# Comparing antibody variants against a Nitrososphaerota sulfurtransferase

The starting design was an antibody Fv set against several helices and loops of a sulfurtransferase from Nitrososphaerota. All structures and effects described here were computed, with each variant assessed at its predicted interface, and none was measured.

Target sequence: MANKVTSKELRDRKYQYMFVDVREADELEKGKIDGAVHMPLGQLIRKARHDELKDLKRKKICTYCSGGYRGNMAADELNNQGFDAVTIEGGYSAWKDGEETKRDNNSIE

Starting design: VH: QVQLVQSGAEVKKPGASVKVSCKAFGYTFTGHYIHWVRQAPGQGLEWVGWINPKDGYTKYAQKFQGRVTMTRDTSISTAYMELSRLRSDDTAVYYCARTLSFDPMGPWDVWGQGTMVTVSS VL: DIQMTQSPSSVSASVGDRVTIACRASQDIVFFLNWYQQRPGKAPQLLIYAASKLHSGVPSRFSGSGSGTDFTLTINSLQPEDFATYYCQQTERRPLTFGGGTKLEIK

This is the structural model for those sequences.
Amino acid sequence: MANKVTSKELRDRKYQYMFVDVREADELEKGKIDGAVHMPLGQLIRKARHDELKDLKRKKICTYCSGGYRGNMAADELNNQGFDAVTIEGGYSAWKDGEETKRDNNSIE
Amino acid sequence: QVQLVQSGAEVKKPGASVKVSCKAFGYTFTGHYIHWVRQAPGQGLEWVGWINPKDGYTKYAQKFQGRVTMTRDTSISTAYMELSRLRSDDTAVYYCARTLSFDPMGPWDVWGQGTMVTVSS
Amino acid sequence: DIQMTQSPSSVSASVGDRVTIACRASQDIVFFLNWYQQRPGKAPQLLIYAASKLHSGVPSRFSGSGSGTDFTLTINSLQPEDFATYYCQQTERRPLTFGGGTKLEIK
Repeated sequence: MANKVTSKELRDRKYQYMFVDVREADELEKGKIDGAVHMPLGQLIRKARHDELKDLKRKKICTYCSGGYRGNMAADELNNQGFDAVTIEGGYSAWKDGEETKRDNNSIE
Repeated sequence: QVQLVQSGAEVKKPGASVKVSCKAFGYTFTGHYIHWVRQAPGQGLEWVGWINPKDGYTKYAQKFQGRVTMTRDTSISTAYMELSRLRSDDTAVYYCARTLSFDPMGPWDVWGQGTMVTVSS
Repeated sequence: DIQMTQSPSSVSASVGDRVTIACRASQDIVFFLNWYQQRPGKAPQLLIYAASKLHSGVPSRFSGSGSGTDFTLTINSLQPEDFATYYCQQTERRPLTFGGGTKLEIK
């Protein structure tokens, strides 16, 4: 299922989404999306299957991991459980690349 | 064609160190994690750790923490695993393998041919 | 750590048979279960990932199923080249762990 949204589109609508970081805790040492809820993938899916995340069914959810594998699997499973979920195309790596990047070099000539 | 080629077999005495190389061909080296796993003779597979070749970030199984160092050289698309203070029960074939995508928890779609490390007293 | 238990440890079967190999996780791993084939003297090769997804180039006679703690690999219409040892691997959490293997002997 194609539940992927580009980091550019998500940044334009950042406050419309609840970001869920599905990585293992120590992977967040090098950064995360500001305001993201941390919920490792196994925990997220188990809670969704046991109807322990009812409050999240009313929200737009964006799951993510480093490169998109776990994030995509999370979004697919959440949607199978009746949530409204997407994932970041290219994961946190793509999100970081889409943060303020270097502009044109200064032409001080 | 995508390939991982490892360095040749090593014979070591207890207490020594070994450094195994794993050279990548045919793909963007920094776009896939590299895992190391070992297989003692007649035994199953045991995960040693991973390295993110893009930034050098590593994670090791607790049993190897303090004895293993994983590094990479992106200029020659090569990953390394060094294991120190060798013991006879470190005798195994050591494999490198890449993940299918840029995620350390993904499946391993390409494996090196293996490097036999023999530690004999 | 999550222990992965495979059964049977070995199985003998004839060409054309249907063979099923079981893998059980000591804790819920959802569907983060991979299957590898290792022919004698060779590195393992990926067959199935995410419990049921067939890796590119793997023959369709291989299939995987299961979720949670109980998983199976099925080989339909066994071929002579399927003589190998099969390993399951969980990647739900670290350390990544493998089953003890199932040796398939073809007769």

Numbering is sequential along each chain, and antibody residues carry VH or VL. CDR-H3 lay across target Gly67, Tyr69 and Arg70, while CDR-H2 reached target Asp26 and Lys30. CDR-L1 covered a hydrophobic patch formed by target Leu41, Ile45 and Met73, and CDR-L3 paired charges with target Arg46 and Asp26. Each trial was built on, and compared with, the best design so far, called the incumbent.

## The hydrophobic patch and surrounding loops

Trial 1 made VL p.Phe32Leu, replacing a ring that touched target Leu41, Ile45, Tyr69 and Met73. The edit was expected to enhance affinity greatly and was carried forward. Leucine rested against target Leu41, so added contact did not explain the gain. Perhaps the smaller hydrophobic side chain relieved crowding.

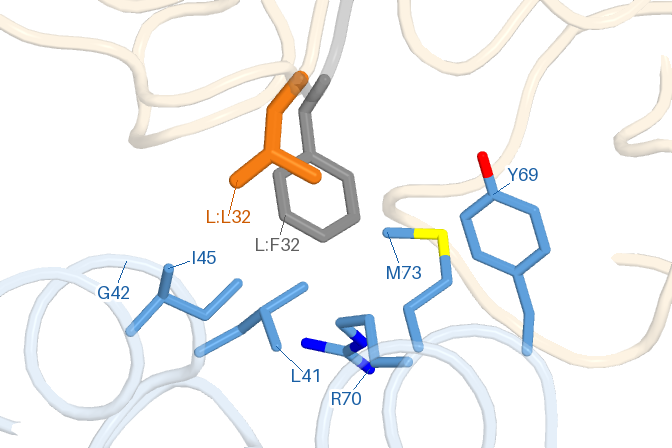
VL p.Phe32Leu is shown with the old side chain gray, the new one orange, and target residues including Leu41, Ile45 and Met73 blue. Dashes in these pictures mark polar contacts in a single prediction; the description keeps to bonds found in a majority of the models.

Trial 2 combined VH p.Tyr33Asn, VH p.Ser101Gly and VL p.Arg93Phe. The tyrosine had grazed target Ser66, the serine had grazed target Tyr69, and the arginine had sat near the like-charged target Arg46. The set was predicted to be harmful and was dropped. Neither new VH residue held a steady contact, and phenylalanine only brushed target Arg46. Any relief of repulsion may have been outweighed by poorer support for the VH loops.

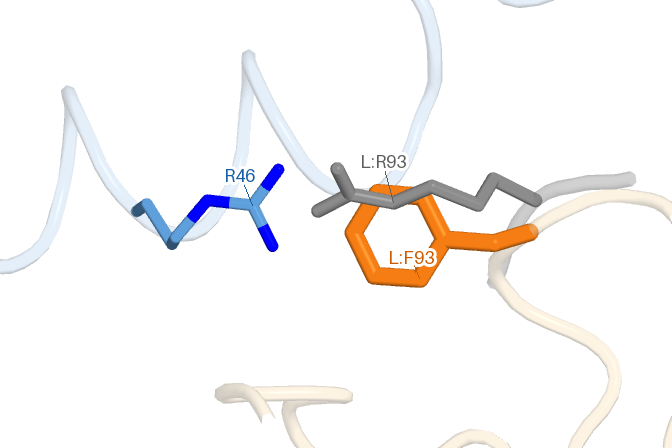
VL p.Arg93Phe is shown beside target Arg46.

## CDR-H3 and the target loop around Gly67

In trial 3, VH p.Asp103Trp and VH p.Pro104Arg accompanied VL p.Phe31Ile. The aspartate had formed a salt bridge with target Arg70, the proline had skimmed that residue, and the phenylalanine had covered target Ile45 and Met73. A large reduction in affinity was expected, so the incumbent stayed. The model could not place the antibody reliably, leaving new contacts unknown. Added bulk and positive charge beside a target arginine were plausible causes.

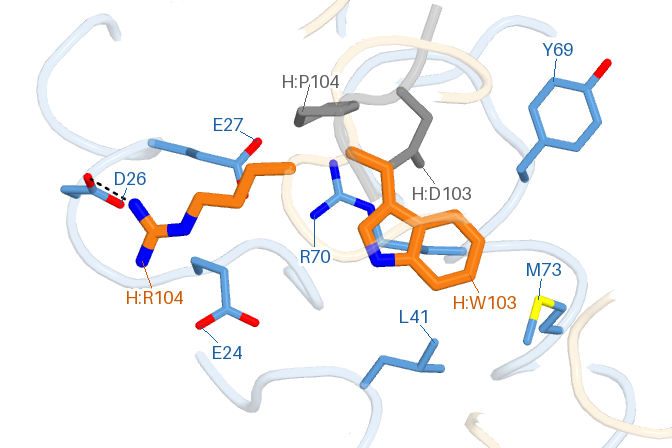
VH p.Asp103Trp and p.Pro104Arg are shown with target Glu27, Tyr69 and Arg70.

Trial 4 tested VH p.Phe102His. Phenylalanine had lain against target Gly67 and Ser93, with a hydrogen bond between its backbone and that of the glycine. Predicted to be harmful, the edit was not kept. Histidine only grazed target Ser66 and Gly67, and VH Lys54 lost its hydrogen bond to target Ser93. This particular ring may have seated poorly against the loop.

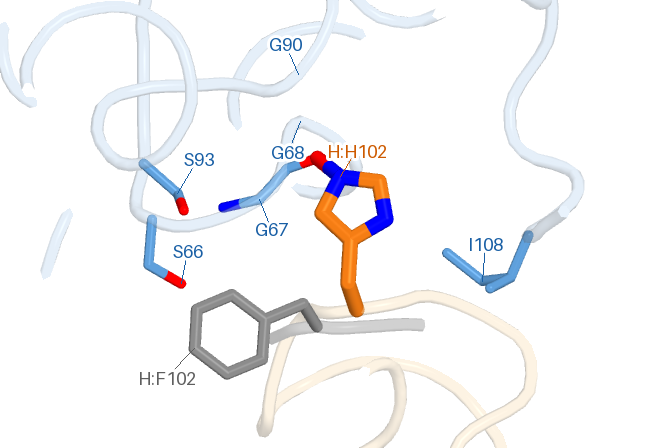
VH p.Phe102His is shown near target Ser66, Gly67 and Ser93.

Trial 5 revisited that position with VH p.Phe102Glu, adding VH p.Met105Tyr and VL p.Phe31Ile. The methionine had leaned on target Arg70, and the VL phenylalanine on target Ile45 and Met73. Together the edits were predicted to be harmless but no improvement, and the incumbent remained. Glutamate kept the backbone bond and added hydrogen bonds to target Ser66 and Ser93. Tyrosine reached target Glu24 and Arg70, while isoleucine retained target Met73. New polar contacts may have balanced lost packing.

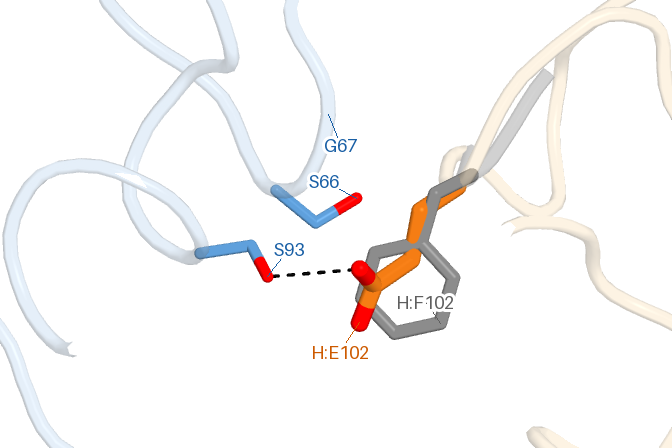
VH p.Phe102Glu is shown with target Ser66, Gly67 and Ser93.

## The helical surfaces around target Lys30, Tyr69 and Met73

Trial 6 brought together VH p.Tyr57Asp, VH p.Gly106Ala and VL p.Glu92Asp. The tyrosine had hydrogen-bonded to target Asp26 and Glu29 and touched target Lys30. The glycine had scarcely reached target Tyr69, and the glutamate had contacted target Gly42 and Arg46. This variant was expected to enhance affinity and became the incumbent. VH Asp57 stayed against target Lys30, VH Ala106 settled onto target Tyr69, and VL Asp92 preserved a salt bridge with target Arg46. Alanine's methyl group may have filled a gap, and an acid may have suited the lysine, but no edit was isolated.

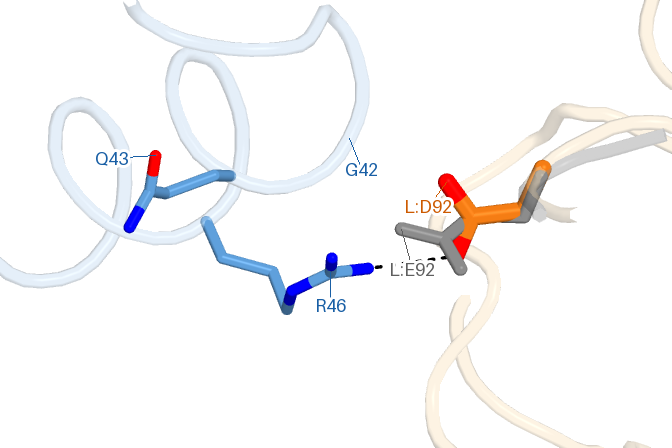
VL p.Glu92Asp is shown beside target Gly42, Gln43 and Arg46.

With VL p.Phe31Tyr, trial 7 added a hydroxyl to a ring touching target Ile45, Met73 and Glu77. Affinity was expected to stay about the same, and the edit was set aside. Tyrosine exchanged target Glu77 for Arg49 while keeping the hydrophobic contacts, apparently an even trade.

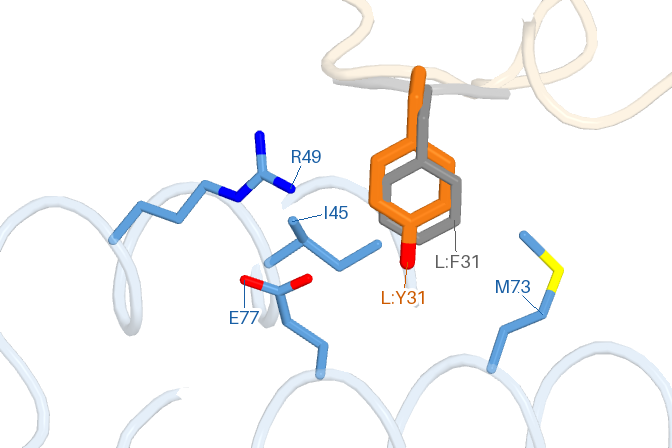
VL p.Phe31Tyr is shown among target Ile45, Arg49, Met73 and Glu77.

Trial 8 joined VH p.Lys59Tyr, VH p.Pro107Ile and VL p.Leu32Asn. The lysine had met target Asp26, the proline target Tyr69, and the leucine target Leu41 and Met73. The combination was predicted to be very harmful and was discarded. Isoleucine still contacted target Tyr69, but tyrosine and asparagine made only glancing contacts, and VH Asp103 and Pro104 no longer pressed against target Arg70. A polar amide on the hydrophobic patch or a reshaped CDR-H3 could have been responsible.

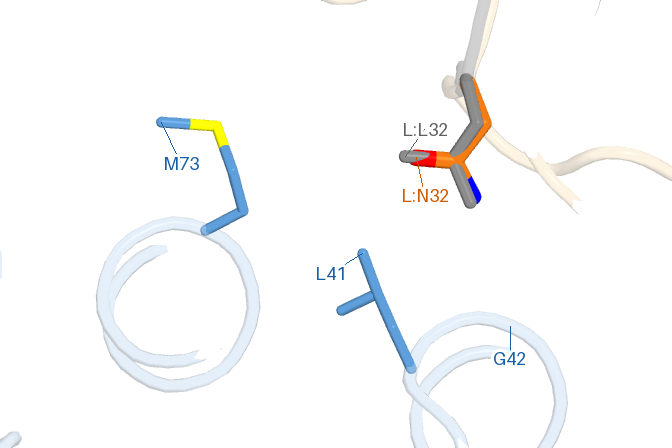
VL p.Leu32Asn is shown with target Leu41, Gly42 and Met73.

## The target's arginines

Trial 9 comprised VH p.Asp57Gln, VL p.Val30Glu and VL p.Tyr49Phe. The aspartate had touched target Lys30, the valine target Ile45 and Arg46, and the tyrosine target Tyr69. These edits were expected to reduce affinity sharply and were not retained. Both VL replacements kept their contacts, and glutamate even gained a salt bridge with target Arg49. However, glutamine left target Lys30, and VL Asp28 stopped resting against target Arg46. Those losses, or the cost of placing charge against target Ile45, may have outweighed the new bridge.

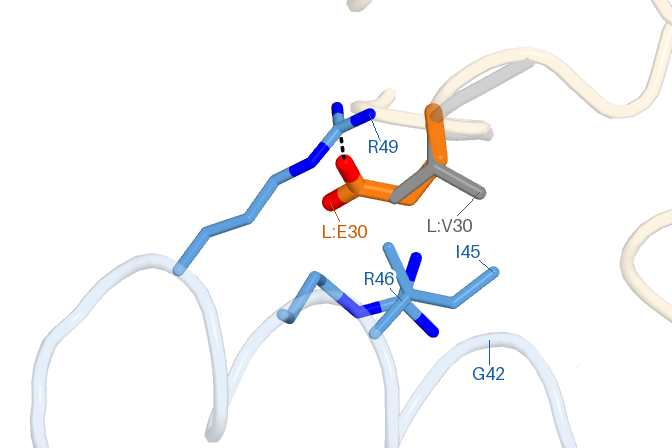
VL p.Val30Glu is shown near target Ile45, Arg46 and Arg49.

Trial 10 made VL p.Asp92Trp, replacing the acid paired with target Arg46. It was predicted to be very harmful, and the incumbent stood. Tryptophan lay against target Gly42 and Arg46 but could not pair charges, and VL Val30 lost contact with that arginine. Although VL Asp28 formed a substitute salt bridge, VL position 92 seemed to need a compact acid.

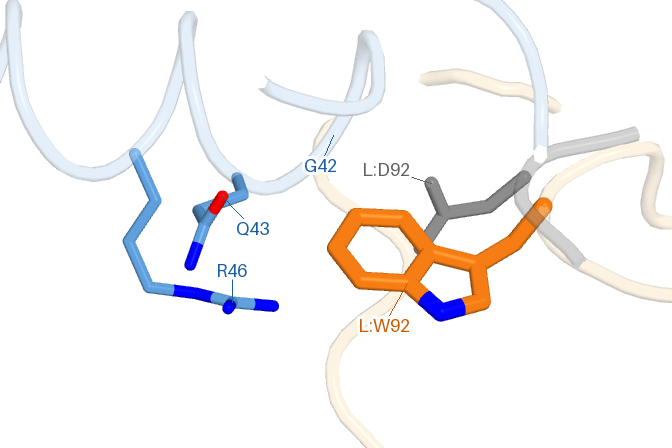
VL p.Asp92Trp is shown with target Gly42, Gln43 and Arg46.

Trial 11 introduced VH p.Asp103Gly. Aspartate had nestled against target Tyr69 and Arg70, engaging both the charge and the backbone of the arginine. The edit was expected to reduce affinity greatly and was rejected. Glycine only skimmed target Glu27 and Arg70. New packing by its neighbors probably could not replace the lost salt bridge and hydrogen bond.

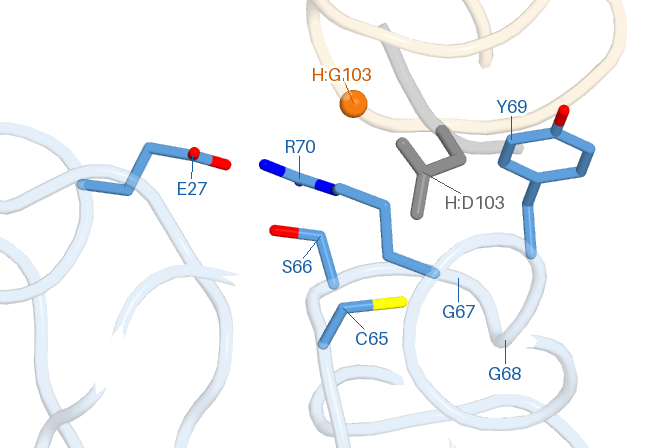
VH p.Asp103Gly is shown near target Glu27, Tyr69 and Arg70.

## CDR-H2 and the flanks of CDR-H3

In trial 12, VH p.Lys59His changed a residue lying against target Asp26. The edit was predicted to be harmless, without displacing the incumbent. Histidine hardly reached the aspartate, suggesting that this contact contributed little in that design.

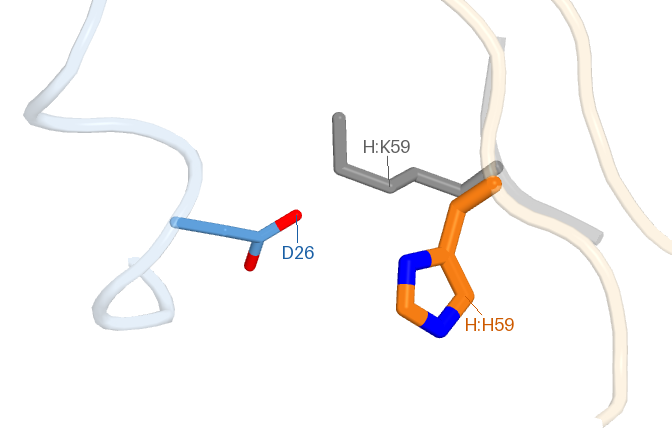
VH p.Lys59His is shown beside target Asp26.

Trial 13 combined VH p.Lys54Val, VH p.Phe102Leu and VL p.Ile29Val. The lysine had bonded with target Ser93 and Asp97, the phenylalanine had contacted target Gly67 and Ser93, and the isoleucine had brushed target Arg46. Little change in affinity was expected, and the incumbent stayed. VH Val54 held no steady contact and VH Leu102 lost the backbone bond, while VH Asp57 gained a salt bridge with target Lys30. That bridge may have compensated, but the contacts did not fully explain the tolerance.

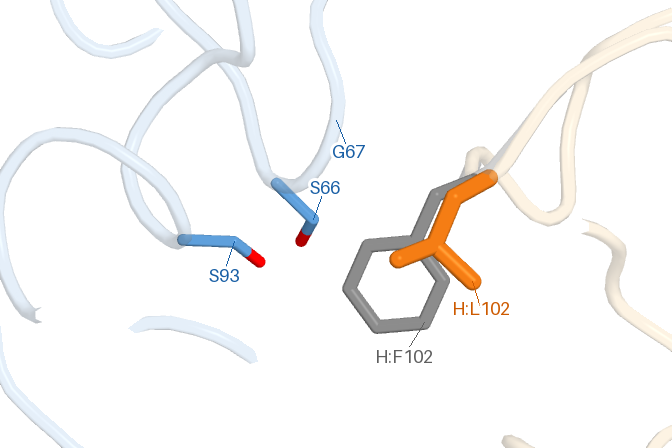
VH p.Phe102Leu is shown with target Ser66, Gly67 and Ser93.

Trial 14, VH p.Met105Val, shortened a side chain resting on target Arg70. It was predicted to be harmless but offered no gain and was left out. Valine kept the contact, although hydrogen bonds from VH Lys54 to target Ser93 and from VH Asp103 to the target Arg70 backbone disappeared. Side chains of several sizes seemed able to serve here.

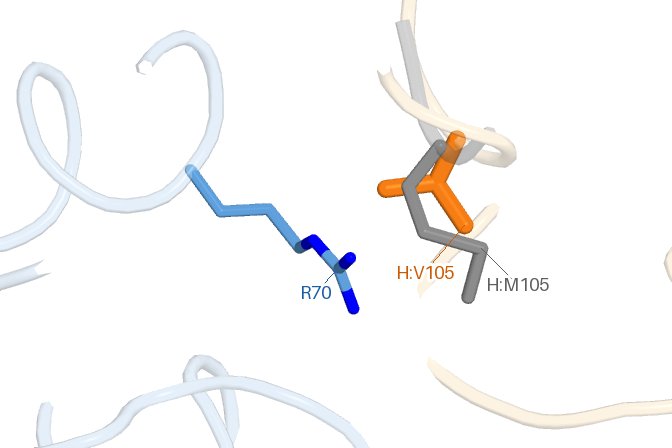
VH p.Met105Val is shown beside target Arg70.

## CDR-L1 and CDR-L3

Trial 15 tested VL p.Asp28Val, where aspartate had lain against target Arg46 and hydrogen-bonded to it through its own backbone. Predicted to be very harmful, the edit was dropped. Valine made no lasting contact, VL Val30 parted from target Arg46, and VL Ser67 lost its hydrogen bond to target Arg49. The acid may have held the loop against this positively charged helix.

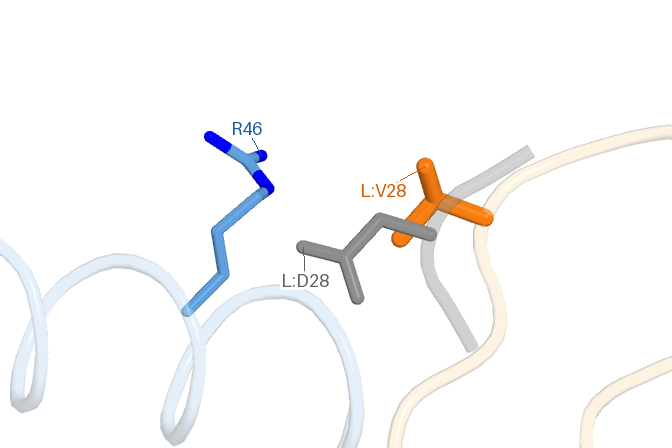
VL p.Asp28Val is shown beside target Arg46.

Trial 16 grouped VL p.Phe31Tyr, VL p.Asp92Glu and VL p.Arg94Ser. The ring had touched target Ile45, Met73 and Glu77, while the aspartate and arginine had formed salt bridges with target Arg46 and Asp26, respectively. The set was predicted to be helpful and gave the new incumbent. Tyrosine reached target Arg49, and glutamate kept the bridge while touching target Gly42. Serine hydrogen-bonded to target Glu24 through its backbone and side chain, and VH Lys59 gained a salt bridge to the same residue. Since the tyrosine edit alone had been neutral, this polar network was a plausible, though unproven, source of the gain.

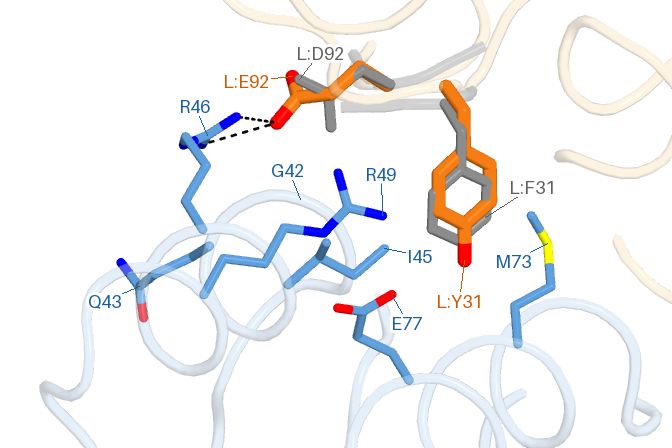
VL p.Phe31Tyr and p.Asp92Glu are shown with target Gly42, Ile45, Arg46, Arg49 and Met73.

## The whole interface

The trial 16 variant ranked highest, with predicted affinity far above that of the start. It carried VH p.Tyr57Asp and p.Gly106Ala with VL p.Phe31Tyr, p.Phe32Leu and p.Arg94Ser, while VL position 92 had returned to glutamate.

Final design: VH: QVQLVQSGAEVKKPGASVKVSCKAFGYTFTGHYIHWVRQAPGQGLEWVGWINPKDGDTKYAQKFQGRVTMTRDTSISTAYMELSRLRSDDTAVYYCARTLSFDPMAPWDVWGQGTMVTVSS VL: DIQMTQSPSSVSASVGDRVTIACRASQDIVYLLNWYQQRPGKAPQLLIYAASKLHSGVPSRFSGSGSGTDFTLTINSLQPEDFATYYCQQTERSPLTFGGGTKLEIK

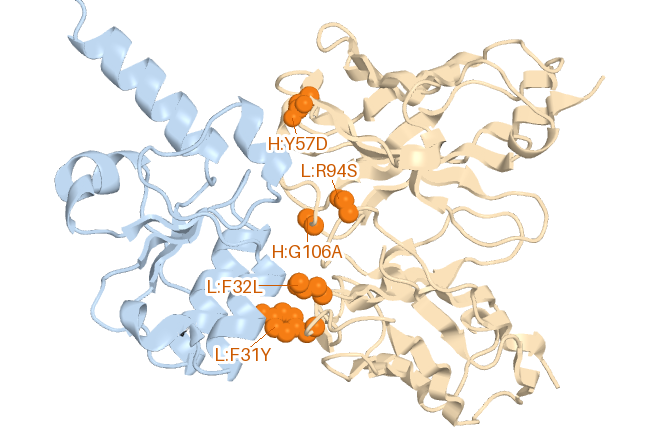
The final complex is shown with the target pale blue, the antibody pale orange, and side chains differing from the start as orange spheres.

The predictions favored acids facing the target's arginines: VH Asp103 at target Arg70, and VL Asp28 plus either acid at VL position 92 at target Arg46. On the hydrophobic patch they preferred leucine to phenylalanine at VL position 32 and accepted phenylalanine or tyrosine at VL position 31. VH Ala106 against target Tyr69, VH Asp57 beside target Lys30 and VL Ser94 at target Glu24 were supported only in combinations, while VH positions 59 and 105 allowed some variety. The predictions argued against replacing the three arginine-facing acids with uncharged residues and against histidine at VH position 102. Less directly, they disfavored polar or charged side chains at VL positions 30 and 32, even when a new salt bridge came with the change.